The target is the iron-sulfur cluster assembly protein CyaY from Gammaproteobacteria: MTDSEYAQLADNTLFAIEEAVENCSVDIDYENNGGILTLTFANMSKIVINRQPPVQQLWVASKLGGFHFNYVAGQWVSDDKQATELFTVLSQLCSAQACEPVTLTSP

The starting design was a 68-residue minibinder: GKPSREELEKMVIDLVKSVQEAMERGEPNPEELIEQLEELLKAFEEMEESDEAYIHLLKNYIDYLKRQ

Predicted structure:
């Protein structure tokens, strides 16, 4: 994947996360600072999603752990043994930090 | 004085942006960047109610830069 293709894909994915957060049933604040997207929950905990261009990944950092995602066959998939899709991981983290079920759906 | 939580959070965002810009231009000075990241990590770890998301973020960047 070219650097230009990665940049567009990563930015579109961050926008998709923002839209999913706006459309979910829970009040989650978000702020995007130049490709560093921070989600803030009512208990003041955070999830940080950011671009990692040198390895063409997206990184997710939370109090539950860190995750790195590769773009494989049209999906962002974690590079651990679970190989979990990005919005599935984000839904799990958001549910834990919101203390109620949250489903983030890719538009 | 000790920086507030909000000040430390701004410092994290600014430093990570600087690291990303250096990595994208292909001219990183990993030693200097690692020192700055480690100082900021230490400040977070010394806080009584530190935010683990920022600690994980900083550790990820430090680990990545050390492996380059």
């Amino acid at each position: 994947m070219t650097d230009s293709e990665y940049a567009q894909l990563a930015d579109n994915t961050l926008f998709a996360i923002e839209e999913a957060v706006e459309n979910c049933s829970v009040d989650i604040d978000y702020e995007n600072n130049g490709g560093i997207l921070t989600l803030t929950f009512a208990n003041m905990s955070k999830i940080v999603i950011n671009r990692q261009p040198p390895v063409q990944q997206l990184w997710v950092a939370s109090k539950l752990g860190g995750f790195h995602f590769n773009y494989v066959a049209g999906q962002w998939v974690s590079d651990d043994k679970q190989a979990t899709e990005l919005f599935t991981v984000l839904s799990q983290l958001c549910s834990a930090q919101a203390c109620e079920p949250v489903t983030l759906t890719s538009p | 004085g000790k920086p507030s939580r909000e000040e430390l959070e701004k410092m994290v965002i600014d430093l990570v942006k600087s690291v990303q810009e250096a990595m994208e231009r292909g001219e990183p000075n990993p030693e200097e960047l690692i020192e700055q990241l480690e100082e900021l990590l230490k400040a977070f770890e010394e806080m009584e109610e530190s935010d683990e998301a920022y600690i994980h973020l900083l550790k990820n960047y430090i680990d990545y830069l050390k492996r380059q």

The site was a face of the target's β-sheet and its adjoining loops. Binder helix 1 lay against target Asn33, Ile36 and Arg51, reaching Pro53 and Pro54. Helix 3 covered target Lys46, Val48, Asn50, Trp59 and the turn around Lys63. All structures and binding effects here were computed, and none was tested experimentally.

## Design 1: K10R and M23A

Introduced into the starting binder, K10R and M23A had little effect on predicted binding. Helix 1 position 10 made no lasting contact as lysine or arginine. Ala23 still touched target Pro54, suggesting that methionine's length was dispensable. Neither edit was kept.

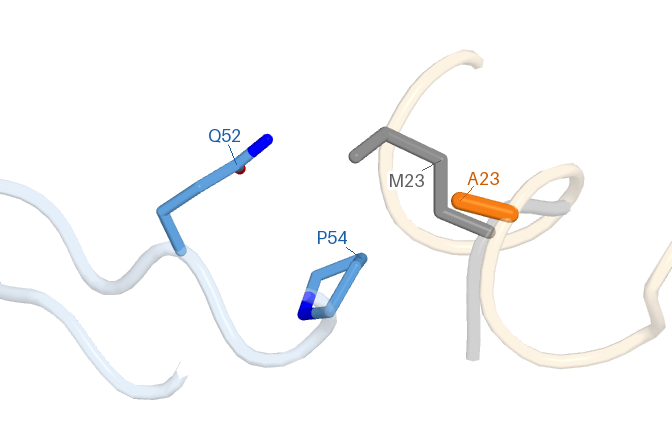
M23A near target Gln52 and Pro54, with the old side chain gray, the new one orange and target residues blue. Each close-up shows one of several predicted models, with close polar atoms joined by dashes; the text counts only contacts that most of the models share.

## Design 2: Y54A and Y61F

I read Y54A with Y61F as a large loss for predicted binding. No reliable bound arrangement emerged. On helix 3, Tyr54 had covered target Lys46 and Val48, while Tyr61 hydrogen-bonded to target Asn50 and Gln52. Losing the first ring or the second hydroxyl could have been responsible.

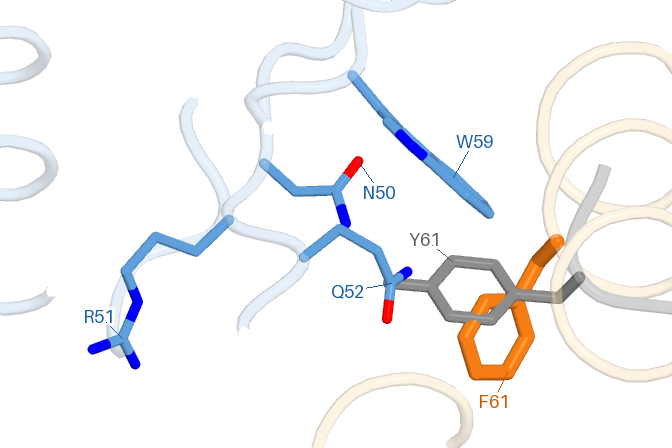
Y61F overlaid on the earlier pose, near target Asn50, Gln52 and Trp59.

## Design 3: E9Q and E24I

The verdict on E9Q with E24I was a weaker predicted binder. Its placement was uncertain. On helix 1, Glu9 had grazed target Lys46 and Glu24 had rested against target Pro53. Removing negative charge near the lysine may have hurt, but the edits were not separated.

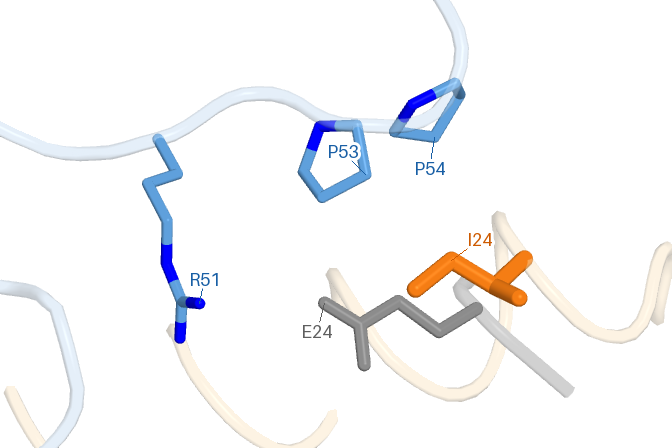
E24I near target Arg51, Pro53 and Pro54.

## Design 4: D51G and H56F

With D51G and H56F made, modeled recognition continued about as before, and neither was kept. Gly51 lost the binder loop's faint contact with target residues 44–46. Phe56 gave up histidine's hydrogen bond to the target Ser62 backbone but still lay against target Gly65, so ring packing may have sufficed.

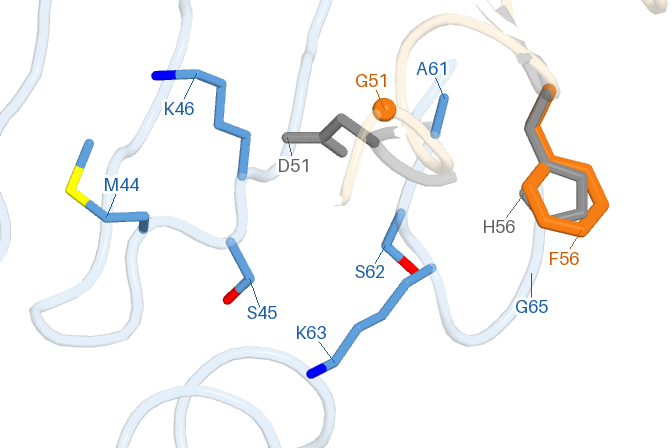
H56F and D51G near target Met44, Lys46, Ser62 and Gly65.

## Design 5: Q20K and M23Y

Against the running best, Q20K with M23Y came out worse in predicted binding. No dependable pose was found. Gln20 had hydrogen-bonded to the target Arg51 backbone, a role lysine may fill poorly, and tyrosine may have crowded target Pro54, where Met23 had rested.

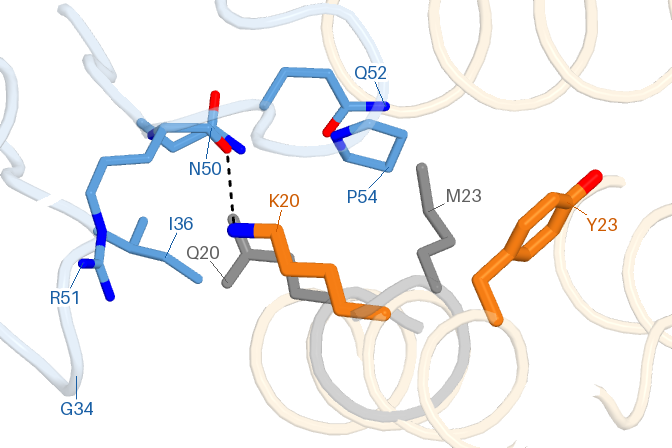
Q20K and M23Y near target Ile36, Arg51 and Pro54.

## Design 6: V19I and N60D

With V19I and N60D, predicted affinity rose sharply, giving a new running best. Helix 1 position 19 had no persistent target contact before or after. On helix 3, Asp60 retained asparagine's packing against target Trp59 and added a hydrogen bond to target His68. A carboxylate is a good acceptor for histidine, making this the likelier cause, although Ile19 could have helped internally.

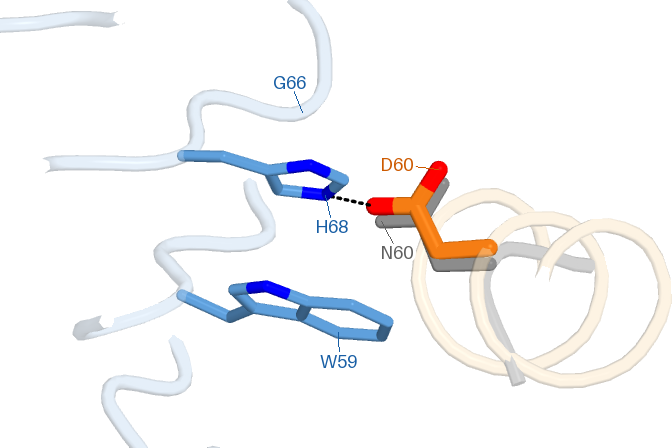
N60D near target Trp59, Gly66 and His68.

## Design 7: E9A and E52R

Introducing E9A and E52R severely impaired predicted binding. The binder shifted, Ala9 lost glutamate's light touch on target Lys46, and Arg52, at the start of helix 3, no longer lay against target Lys63. Both edits made the binder more positive near target lysines, plausibly an electrostatic penalty.

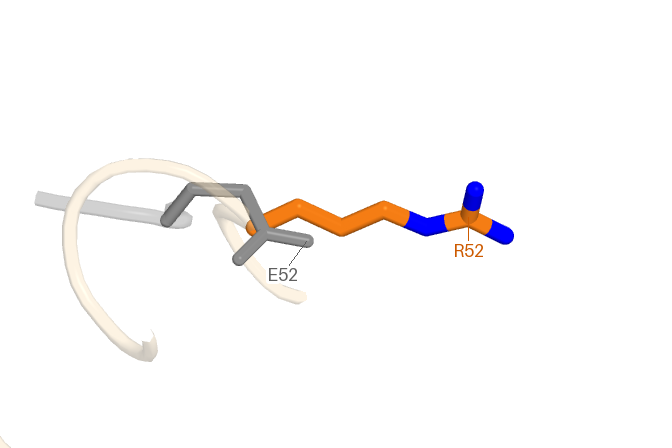
E52R with the old binder overlaid on the new pose and no target residue close enough to draw.

## Design 8: Y54N and Y64F

To my eye, Y54N with Y64F was a major setback for modeled binding. Asn54 scarcely reached target Val48, whereas tyrosine had covered both it and target Lys46. Phe64 kept the contact with target Trp59 and added target Pro54. As in design 2, losing the ring at position 54 was a likely culprit.

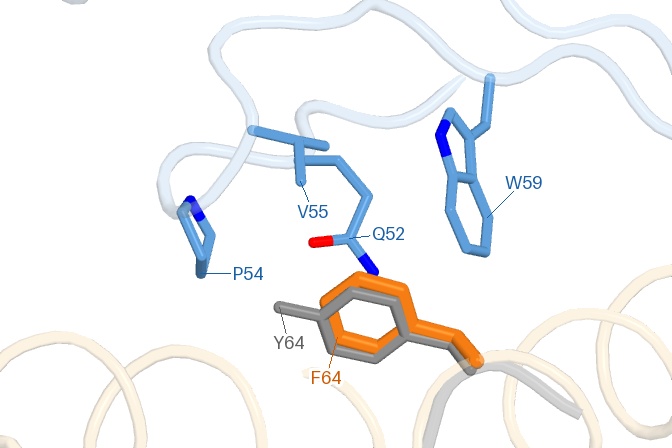
Y64F near target Pro54, Val55 and Trp59.

## Design 9: E52P and Y54F

The verdict on E52P with Y54F was an improved predicted binder, which became the running best. Phe54 covered target Lys46 and Val48 as tyrosine had, so the hydroxyl appeared unnecessary. Pro52 still touched target Lys63 and may have stiffened the start of helix 3, where proline fits well. Binder Glu9 also gained a salt bridge to target Lys46, though that had appeared in design 8 too.

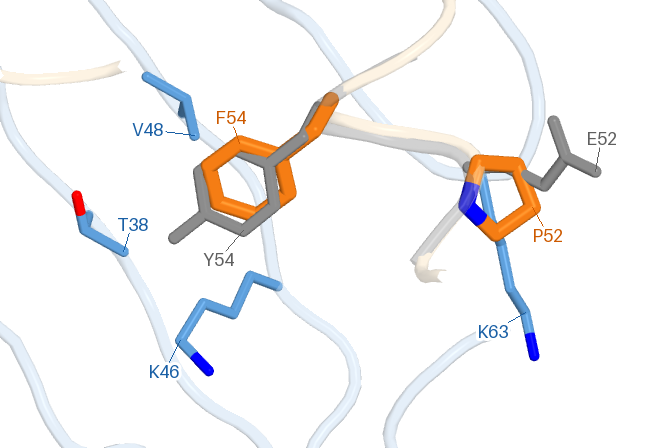
Y54F and E52P near target Thr38, Lys46, Val48 and Lys63.

## Design 10: P28L and Y64W

Once P28L and Y64W were made, predicted recognition improved, and both were carried forward. Loop position 28 had no stable target contact either way. Late in helix 3, Trp64 spanned target Pro54 and Trp59, whereas tyrosine in the previous running best had packed only against Trp59. The broader ring may have covered this nonpolar patch better, though its contribution was not isolated.

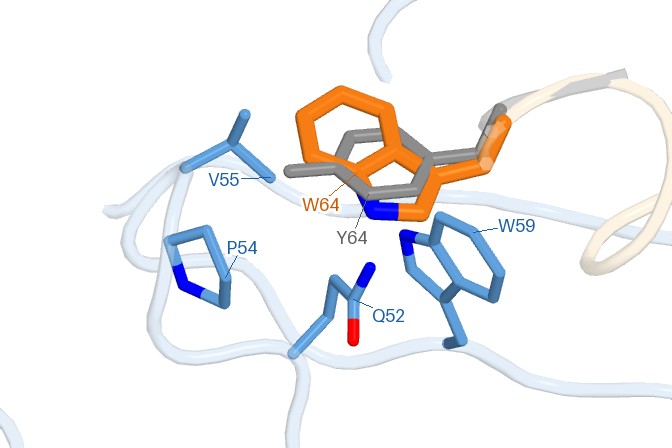
Y64W near target Pro54, Val55 and Trp59.

## Design 11: K2S and Q20L

Compared with the running best, K2S with Q20L was predicted to bind less well. Position 2, near the binder's N-terminus, made no lasting contact as either residue. Leu20 exchanged the hydrogen bond to the target Arg51 backbone for packing against target Ile36, which binder Lys17 stopped touching. The trade appeared unfavorable.

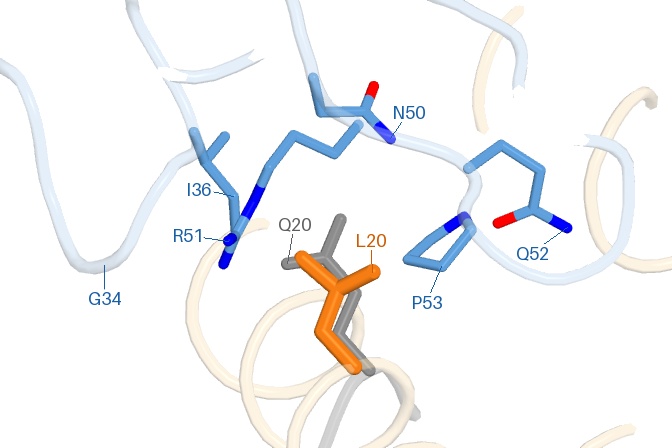
Q20L near target Ile36, Asn50 and Arg51.

## Design 12: Q20L and P52E

With Q20L and P52E, computed affinity fell. Leu20 again replaced the backbone hydrogen bond with contact to target Ile36. The restored Glu52 lay against target Lys63 just as proline had, so the contacts pointed to position 20, although lost rigidity may have contributed.

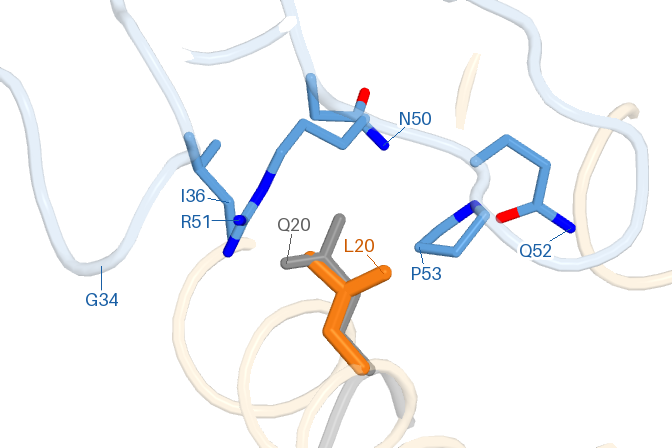
Q20L near target Gly34, Ile36 and Arg51.

## Design 13: H56T and L57S

Putting H56T and L57S into the binder greatly weakened predicted binding. No trustworthy pose remained. His56 had bonded to the target Ser62 backbone and lain against target Lys63 and Gly65, while Leu57 covered target Val48 and Ala61. Smaller polar side chains probably left the middle of helix 3 underpacked, and both favor helices less.

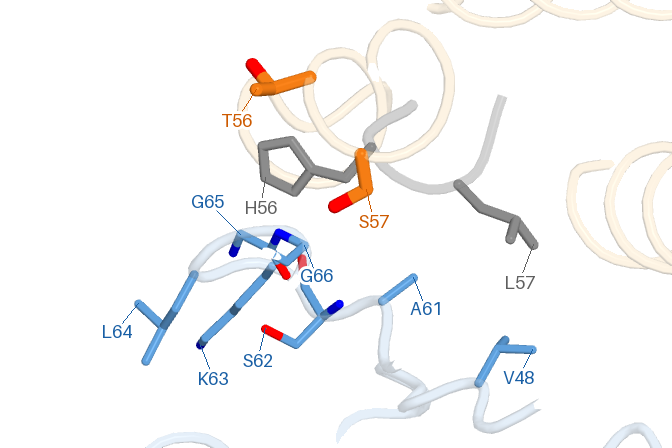
H56T and L57S overlaid on the earlier pose, near target Val48, Ala61, Ser62 and Gly65.

## Design 14: D14E and Q20L

I count D14E with Q20L as a loss for predicted binding. On helix 1, the longer Glu14 hydrogen-bonded to target Asn33, which aspartate had only brushed. Leu20 once more touched target Ile36 without the Arg51 backbone bond. Declines with three different partner edits implicated Q20L.

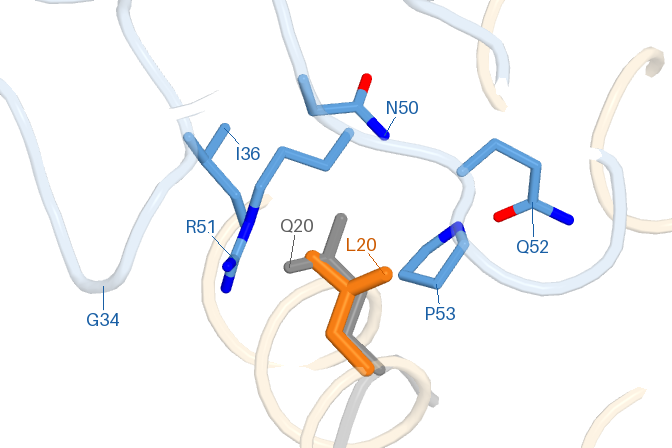
Q20L near target Ile36, Arg51 and Gln52.

## Design 15: D14E and S50P

D14E with S50P was judged a roughly equivalent binder in the prediction, and neither was kept. Glu14 again reached target Asn33, while loop position 50 had no regular contact before or after. Binder Arg5 lost its hydrogen bond to the target Met44 backbone, perhaps offsetting any gain. This result further suggested that Q20L caused the previous decline.

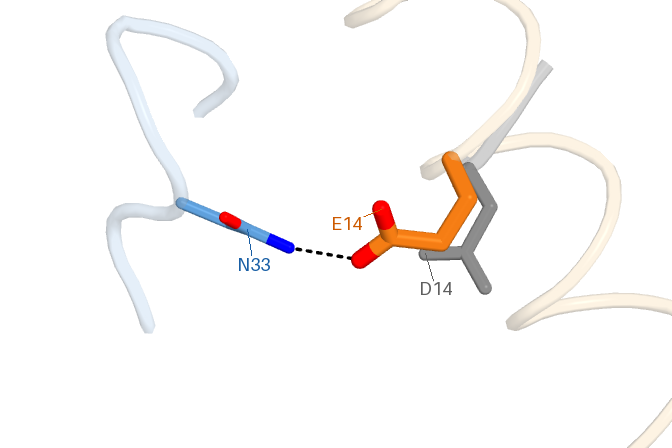
D14E near target Asn33.

## Design 16: V16S and L57I

When V16S and L57I were made, modeled recognition deteriorated sharply. Ser16 hardly touched target Ile36, which valine had packed against, and binder Lys17 lost its contacts with target Asn33 and Ile36. Ile57 still covered target Val48 and Ala61, but binder His56 lost its bond to the target Ser62 backbone. Either reduced nonpolar cover or isoleucine's different branching could have unsettled the interface.

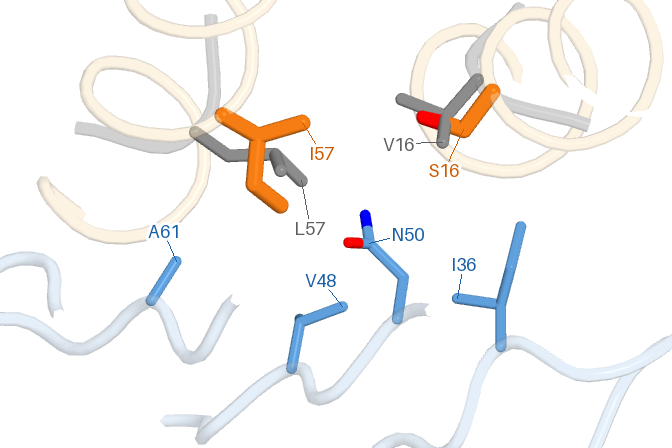
L57I and V16S near target Ile36, Val48 and Ala61.

## The final design

Design 10 was the best overall, carrying V19I, P28L, E52P, Y54F, N60D and Y64W. It was predicted to bind far better than the start, with a confidently modeled interface.

Final sequence: GKPSREELEKMVIDLVKSIQEAMERGELNPEELIEQLEELLKAFEEMEESDPAFIHLLKDYIDWLKRQ

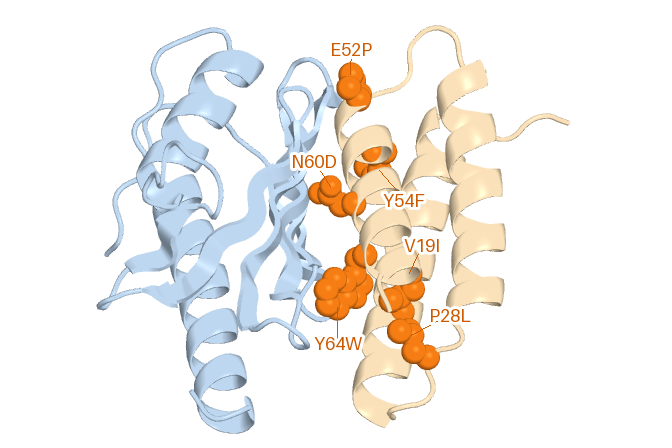
The final complex, with the target pale blue, the binder pale orange and side chains that differ from the start as orange spheres.

## What this target wants

The predictions favored nonpolar cover across the sheet: binder Ile13 and Val16 on target Ile36, Phe54 on target Lys46 and Val48, Leu57 on target Val48 and Ala61, and Trp64 on target Pro54 and Trp59. A ring at binder position 56 suited the target's turn at Gly65, and proline fitted position 52.

Around this core, they favored specific polar partners: binder Asp60 for target His68, Gln20 for the target Arg51 backbone, Glu9 for target Lys46, and Tyr61 for target Asn50.

They disfavored shrinking binder positions 16, 54, 56 or 57 to small or polar residues, replacing Gln20 with leucine or lysine, and making the binder more positive near target Lys46 and Lys63. Because every edit came paired with another, these preferences remain inferences.